The binder covers a patch of ADP-ribosyl-(dinitrogen reductase) hydrolase from Enterobacteriaceae, where a short helix, several strands and their loops present greasy side chains interspersed with polar ones.

The target sequence, possibly one domain of the protein: MTIVISKEIEDKLTNKHKVTIKEVHESLANFKGNLLIDNREQHRTNPPTNWFIAETNQRRELKVCFMIIDGDIHIKTAFEPNELERKIYAKHGKKTA

The starting design, an antibody Fv: VH: QVQLVQSGAEVKKPGASVKLSCKASGYTFTSSLMHWVRQAPGQSLEWLGWISPYTGKTQYSQKFQDRVTITRDTSARTSYMELSSLRSGDTAVYFCARGGNDFGGFELDYWGKGTLVTVSS VL: DIQMTQSPDSLAVSLGERATINCKSSQSVYYSDLQRLGLAWYQQKPGQPPKVLIYWGSNRYSGVPDRFSASGSGTDFTLTISSLQAADVAVYYCHQQYDGRITFGQGTKVEIK

Computed backbone of the complex, before any changes:
């Protein structure tokens, strides 16, 4: 299993979202909740796009979106979540006892 | 709910081939790897391989790579495992199992009930 | 393939006492980028398929009782049942998933003493 970030995605993270590859790796390592699926009609994908919210090691909150392809983690985007996304994750993304 | 339904028991002679099926329901078939694992009577679990239902890519155990072929039909939500050149040591229960979705984790979280394959003269 | 060796092959433990099962891998199974062990533990009762107990080395799967815990480092892993119950009589397997291929340990049978 590997973390795959294409050149195109890396450029988007750096230039549009101001997110480093290191921050993406830290968020993946720090993630402890459940994965959610992006079910919005316009963004439905096959395989599904998964997402979560987790902090970097510097406590920056990131929403990370990815696909699982052939057992590998393909990063699609990462950025600071808005208030609505944080509410959705707090409601649905926490693991139950 | 996730369900994996496997084909029925098979009796084969040495030298034959067997092709087993595993039909998935209750989740998006392309979202998870499908694994095949066998267990001879009273023995340990042996992993045979996996298939990515999305791409069709496979990975096989080194022990079985020359005799096993795993395929899928995405429209039927079904994986198939074929084992060739059968011998008595291939008598086992053959399971399909779904890989977990947590970062492409390979924990096998749902299993079929298994298919008994008996190889005898 | 990464070889997985369990010990002991069988274990007899009195009800309410602690059971400890060990597993060793021939190579490290630690994902440094994810800070997670590519390791799982399974329970199998007679006539049933295996059931996942632990994934990522120490995470209990949903519905698994607190008496099951697991720990380990890159090559040495432990499953502990803190207070054995009759329902815990089973064969236990460790499994690695580090190199894109899966290898199981040979299993450890747990019985009531």
């Amino acid at each position: 299993m590997t973390i795959v970030i294409s050149k195109e995605i890396e450029d988007k993270l750096t230039n549009k979202h101001k997110v480093t590859i290191k921050e993406v790796h830290e968020s993946l390592a720090n993630f402890k909740g459940n994965l959610l699926i992006d079910n919005r009609e316009q963004h439905r994908t096959n395989p599904p796009t998964n997402w979560f919210i987790a902090e970097t090691n510097q406590r920056r909150e990131l929403k990370v979106c990815f696909m699982i392809i052939d057992g590998d983690i393909h990063i699609k985007t990462a950025f600071e979540p808005n208030e609505l996304e944080r509410k959705i994750y707090a409601k649905h993304g926490k693991k139950t006892a | 709910q996730v369900q994996l339904v496997q084909s029925g028991a098979e009796v084969k002679k040495p030298g034959a081939s067997v092709k087993l099926s595993c039909k998935a329901s209750g989740y998006t078939f392309t979202s998870s790897l499908m694994h095949w694992v066998r267990q001879a009577p009273g023995q340990s679990l042996e992993w045979l391989g996996w298939i990515s239902p999305y791409t069709g890519k496979t990975q096989y155990s080194q022990k079985f790579q020359d005799r096993v072929t795993i395929t899928r039909d995405t429209s039927a939500r079904t994986s198939y495992m074929e084992l060739s050149s059968l011998r008595s040591g291939d008598t086992a229960v053959y399971f399909c199992a779904r890989g977990g979705n947590d970062f492409g984790g390979f924990e096998l979280d749902y299993w079929g009930k298994g298919t008994l394959v008996t190889v005898s003269s | 393939d990464i070889q997985m060796t369990q010990s002991p092959d069988s274990l007899a433990v009195s009800l309410g006492e602690r059971a400890t099962i060990n597993c060793k891998s021939s190579q490290s199974v630690y994902y440094s980028d994810l800070q997670r062990l590519g390791l799982a533990w399974y329970q199998q009762k007679p006539g049933q398929p295996p059931k996942v107990l632990i994934y990522w080395g120490s995470n209990r799967y949903s519905g698994v009782p607190d008496r099951f815990s697991a720990s380990g480092s890159g090559t040495d892993f432990t499953l502990t049942i803190s207070s054995l119950q009759a329902a815990d009589v089973a064969v236990y397997y460790c499994h690695q998933q580090y190199d894109g291929r899966i290898t199981f340990g040979q299993g450890t049978k747990v019985e009531i003493k």

All structures and binding effects here are predicted by computation, and none is measured. H: and L: mark the antibody's heavy and light chains, each numbered sequentially, while target residues have no prefix. Each round mutates the parent sequence, the best design so far.

## Round 1: H:T28F, H:L33Q and L:R36V

Together, H:T28F, H:L33Q and L:R36V are far inferior by the score. In the parent, H:Thr28 rests on Pro48, H:Leu33 lies against Asp70, and L:Arg36 hydrogen-bonds to the backbone of Leu28 and Phe31. Valine cannot make those bonds, but the variant has no reliable pose, and no single mutation can be blamed.

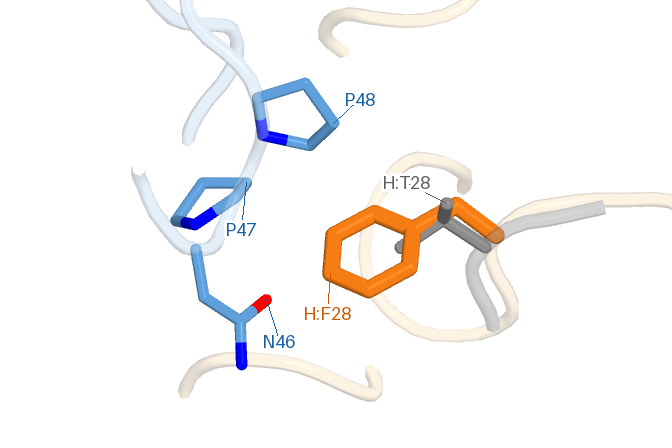
H:T28F near Asn46, Pro47 and Pro48, overlaid on the parent's pose, with the old side chain gray, the new one orange and target residues blue. The close-ups each come from a single predicted structure, whose polar contacts are dashed; the text follows the consensus of the predictions, so the two can differ.

## Round 2: H:L33Y

By the score, H:L33Y is inferior to the parent. The CDR-H1 leucine lies against Asp70, whereas tyrosine only grazes Ile68 and Gly71. Salt bridges to Lys95 appear, but the hydrogen bonds from H:Thr30 to Asn46 and H:Ser52 to Asp70 go. The larger ring may nudge its neighbours out of place.

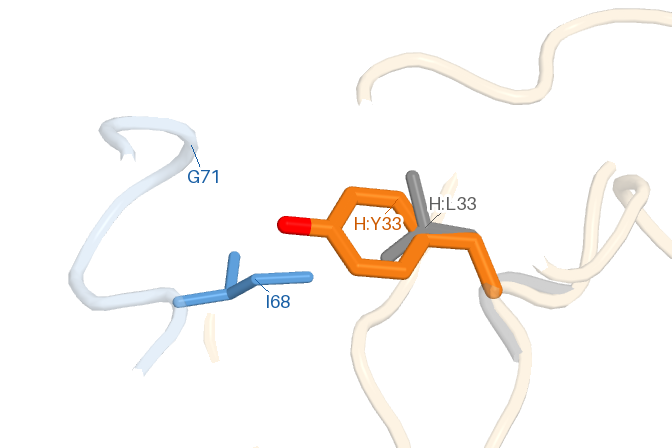
H:L33Y near Ile68 and Gly71, with the old binder overlaid on the new pose.

## Round 3: H:F106W

H:F106W leaves the score about level. This CDR-H3 phenylalanine skims Met1 and Gly71, while tryptophan presses against both and hydrogen-bonds to the Gly71 backbone. L:Leu34 loses Ile73, which may offset the gain. The parent stays.

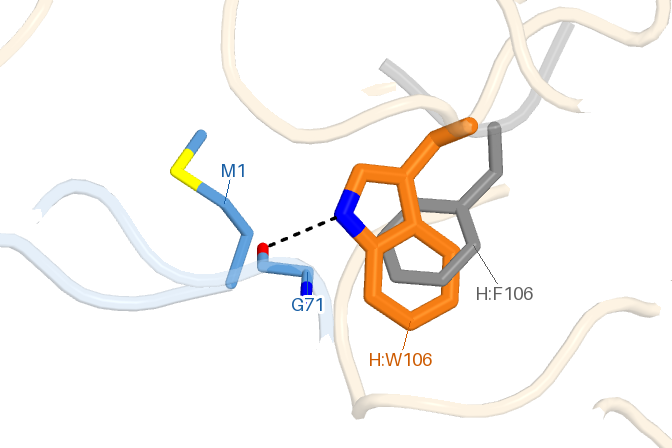
H:F106W with Met1 and Gly71.

## Round 4: H:F103I

With H:F103I, the design is far inferior by the score. The CDR-H3 phenylalanine nestles among Leu28, Phe31, Phe52, Phe66 and Ile73, and with isoleucine no dependable pose emerges. A shorter, branched side chain probably fills this hydrophobic hollow less well than a flat ring.

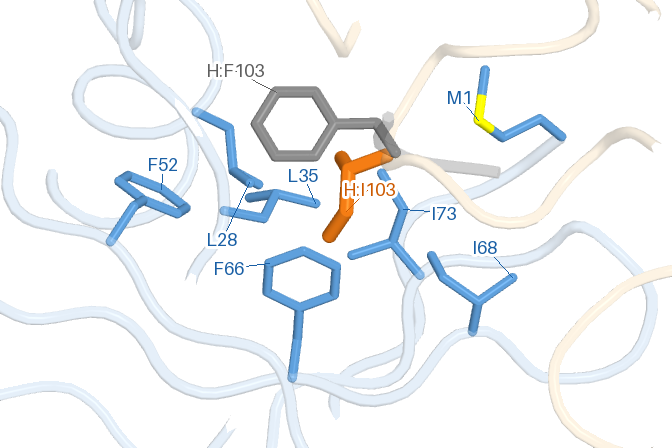
H:F103I amid Leu28, Phe52, Phe66 and Ile73, overlaid on the parent's pose.

## Round 5: H:G104D

The score is essentially unchanged by H:G104D. Glycine in CDR-H3 brushes Met1, Ile68 and Gly71, but the aspartate forms salt bridges with Lys12 and Lys16 and hydrogen bonds with His17 and Thr77. These belong to a different pose, so they say little about the original site. The mutation is not kept.

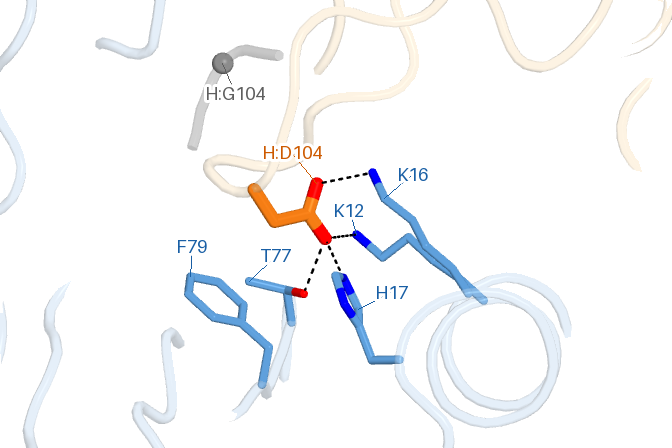
H:G104D with Lys12, Lys16, His17, Thr77 and Phe79, the old binder overlaid on the new pose.

## Round 6: H:F106L

H:F106L proves far inferior by the score. No convincing pose remains, which phenylalanine's faint contacts with Met1 and Gly71 do not explain. Since tryptophan is tolerated, an aromatic ring here may support the shape of CDR-H3.

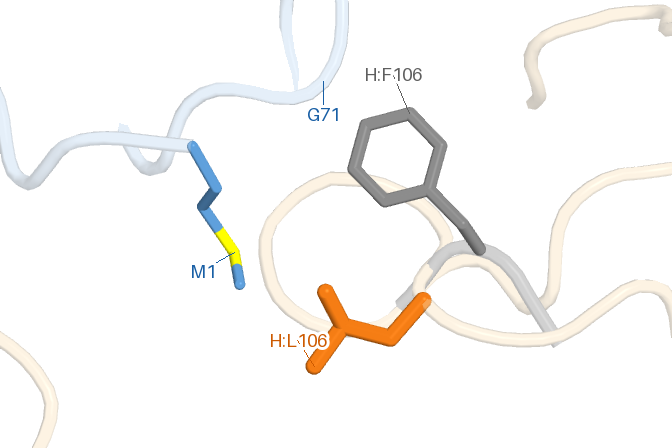
H:F106L near Met1 and Gly71, overlaid on the parent's pose.

## Round 7: H:D102Y

H:D102Y is superior by the score and becomes the parent sequence. The CDR-H3 aspartate hardly reaches Phe31, Leu35 or Lys95. Tyrosine lies against Phe31, Asn34 and Leu35, hydrogen-bonding to Asn34 and the Leu35 backbone. A ring with a polar tip seems to suit this partly greasy loop. Elsewhere, L:Arg36 adds a bond to the Ala29 backbone, although H:Phe103 loses Phe52 and Phe66.

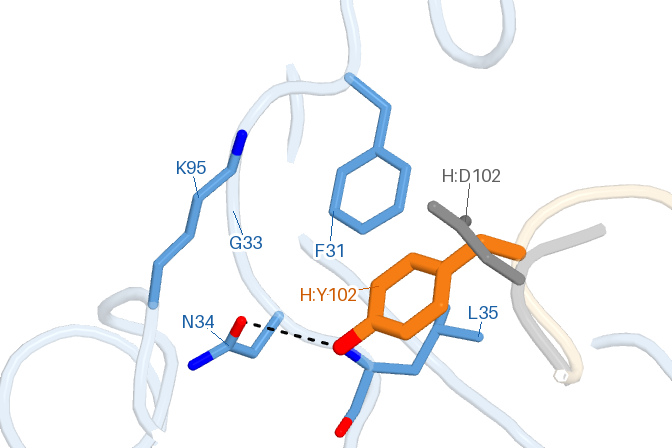
H:D102Y with Phe31, Asn34, Leu35 and Lys95.

## Round 8: H:T55I

Next comes H:T55I, far inferior by the score. The CDR-H2 threonine touches Asp70 and hydrogen-bonds to it, and the isoleucine variant finds no trustworthy pose. Replacing a hydroxyl with hydrocarbon likely deprives the carboxylate of a partner.

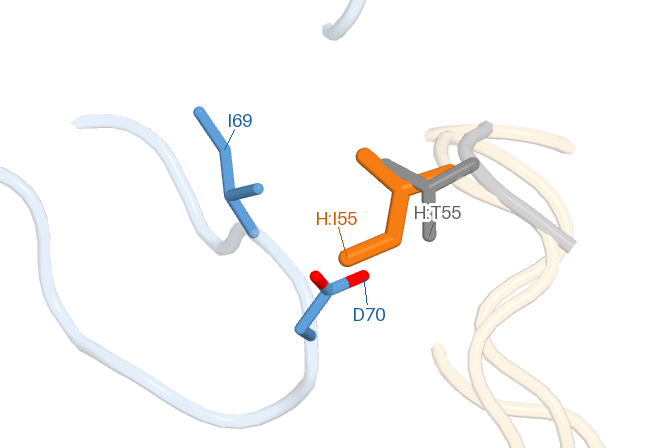
H:T55I beside Ile69 and Asp70, overlaid on the parent's pose.

## Round 9: H:T30P, L:D33Y and L:R36Y

The combination of H:T30P, L:D33Y and L:R36Y is far inferior by the score. In the parent, H:Thr30 hydrogen-bonds to Asn46, L:Asp33 touches His25, and L:Arg36 bonds to the backbone of Leu28, Ala29 and Phe31. The variant cannot be placed with confidence. Both rounds that replace this arginine fare badly, though neither tests it alone.

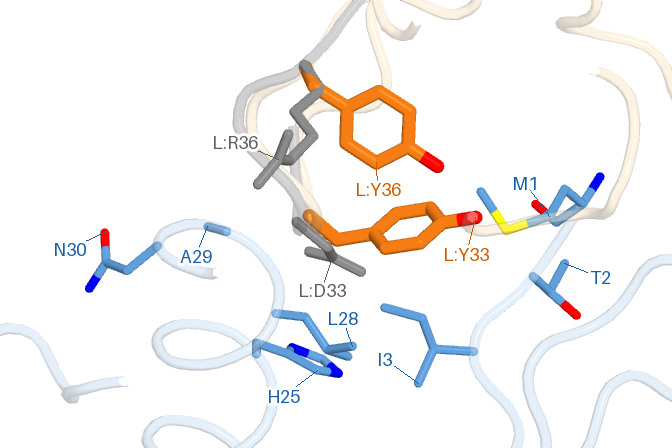
L:R36Y and L:D33Y near His25, Leu28 and Ala29, overlaid on the parent's pose.

## Round 10: H:W50R, L:W56Y and L:G100L

By the score, H:W50R with L:W56Y and L:G100L is far inferior. H:Trp50 leans on Asp70 and L:Trp56 on Met1, and neither replacement keeps a stable contact, despite arginine's favorable charge. L:Leu100 only grazes Asp70 and Gly71, where glycine grazed Met1. H:Leu33 also loses Asp70 and Gly71, suggesting a looser grip on that loop.

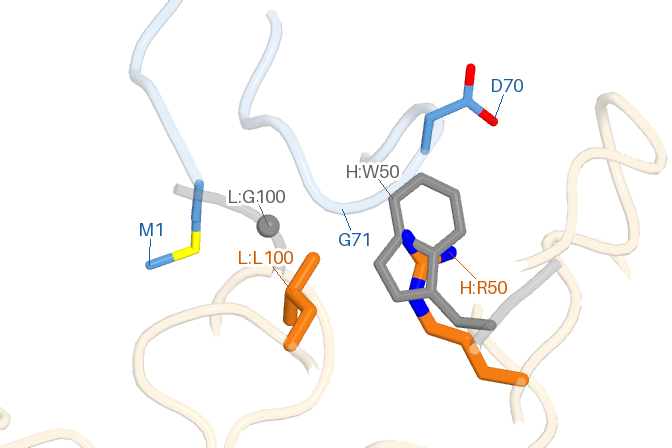
H:W50R and L:G100L with Met1, Asp70 and Gly71.

## Round 11: H:T28S

H:T28S makes no real difference to the score. Serine in CDR-H1 rests on Pro48 just as threonine does, so the methyl group appears dispensable. The parent keeps threonine.

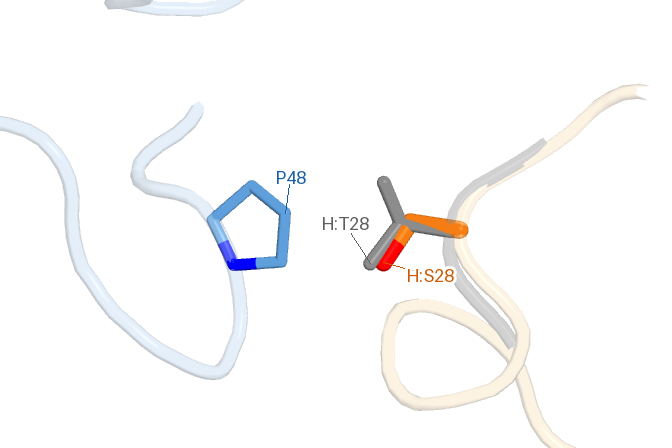
H:T28S beside Pro48.

## Round 12: H:S31T, H:Y102Q and H:F103I

A variant carrying H:S31T, H:Y102Q and H:F103I is inferior by the score. H:Thr31 keeps serine's contact with Pro48. H:Ile103 reaches Leu28, Phe31 and Ile73, while this parent's model shows the phenylalanine just brushing Met1. H:Gln102, however, loses tyrosine's packing and hydrogen bonds. That loss is a plausible cause, but isoleucine is also suspect after round 4.

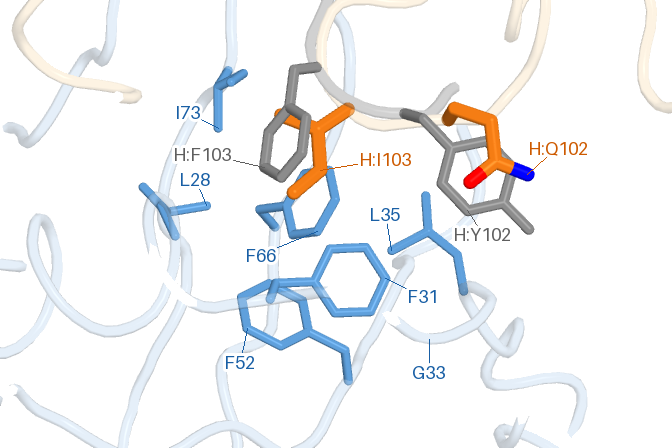
H:Y102Q and H:F103I with Leu28, Phe31, Leu35 and Ile73.

## Round 13: H:S52G, H:F103Y and L:D99T

H:S52G, H:F103Y and L:D99T give a design far inferior by the score. Glycine removes the CDR-H2 serine's hydrogen bond to Asp70, and L:Thr99 loses aspartate's slight touch on Met1. H:Tyr103 settles against Leu28, Phe31 and Ile73 and bonds to the Leu28 backbone, but H:Tyr102 loses packing and H:Trp50 leaves Asp70. The cost could arise at either site.

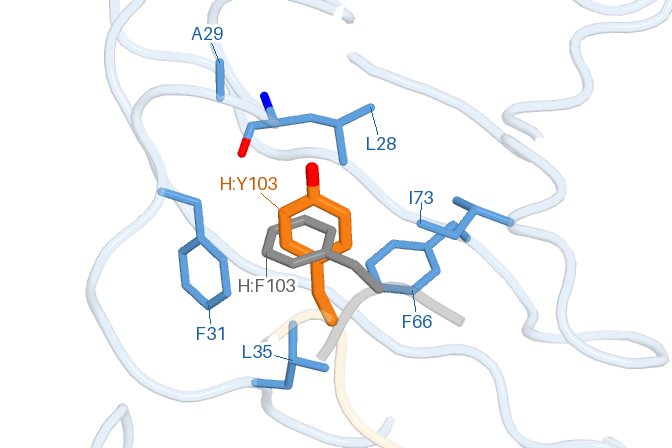
H:F103Y among Leu28, Phe31, Phe66 and Ile73.

## Round 14: H:L33V, L:Y31F and L:G100K

The set of H:L33V, L:Y31F and L:G100K is superior by the score, and all three pass into the parent sequence. H:Val33 makes less contact with Asp70 and Gly71 than leucine, and L:Phe31 keeps tyrosine's contact with Met1. In CDR-L3, where glycine skimmed Met1, L:Lys100 lies along Gly71, hydrogen-bonds to the Asp70 backbone and forms a salt bridge with Asp72. A positive charge beside this acidic loop is an appealing explanation, though it is not tested alone. Meanwhile, H:Tyr102 gives up its bond to the Leu35 backbone.

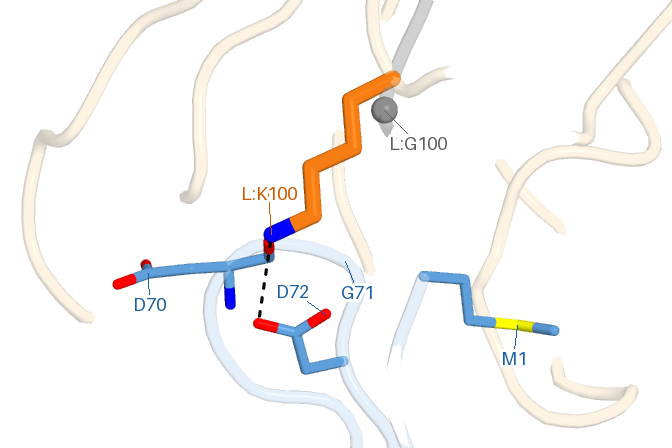
L:G100K with Met1, Asp70, Gly71 and Asp72.

## Round 15: H:V33L, H:N101E and L:Q97V

Combining H:V33L, H:N101E and L:Q97V is inferior by the score. The restored H:Leu33 regains Asp70, and L:97 has no lasting target contact as either residue. In CDR-H3, H:Asn101 touches Leu35 and hydrogen-bonds to Asn50, whereas glutamate keeps only Leu35. Trading that bond for a charge beside a greasy residue may contribute to the decline.

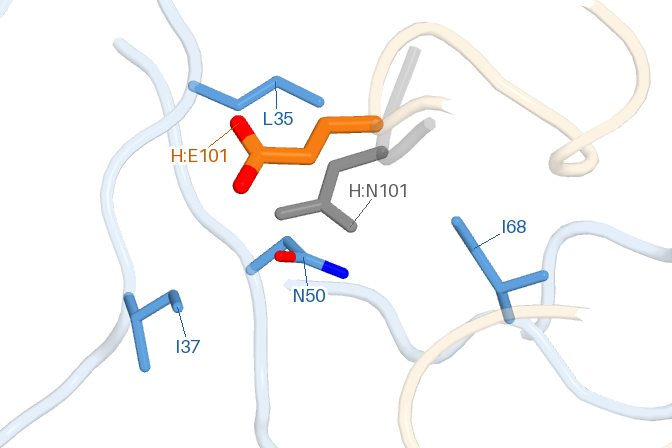
H:N101E near Leu35, Ile37, Asn50 and Ile68.

## What this target wants

The best design comes from round 14 and carries H:L33V, H:D102Y, L:Y31F and L:G100K. It is far superior to the start by the score, with moderate confidence in its predicted interface.

Its sequence: VH: QVQLVQSGAEVKKPGASVKLSCKASGYTFTSSVMHWVRQAPGQSLEWLGWISPYTGKTQYSQKFQDRVTITRDTSARTSYMELSSLRSGDTAVYFCARGGNYFGGFELDYWGKGTLVTVSS VL: DIQMTQSPDSLAVSLGERATINCKSSQSVYFSDLQRLGLAWYQQKPGQPPKVLIYWGSNRYSGVPDRFSASGSGTDFTLTISSLQAADVAVYYCHQQYDKRITFGQGTKVEIK

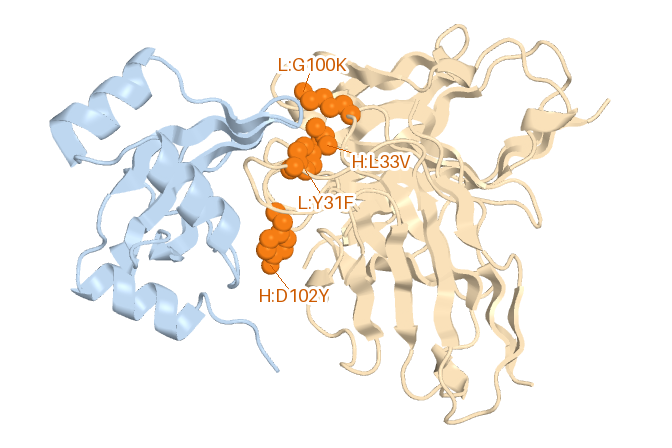
The final complex, with the target pale blue, the binder pale orange and side chains that differ from the start as orange spheres.

The predictions favor an aromatic CDR-H3. Phenylalanine at H:103 fills the hollow of Leu28, Phe31, Phe52, Phe66 and Ile73 in the final model, tyrosine at H:102 covers Phe31 and Leu35 while bonding to Asn34, and H:106 accepts phenylalanine or tryptophan.

Around this core, they favor hydrogen-bond donors: hydroxyls at H:52 and H:55 for Asp70, lysine at L:100 for Asp72, arginine at L:36 for the backbone at the helix end, and H:Thr30 and H:Asn101 for Asn46 and Asn50. Of these, only H:55 is tested alone.

The models argue against isoleucine at H:103 or H:55, leucine at H:106 and a bulky tyrosine at H:33. They also caution against gaining a contact at the expense of those around Asp70.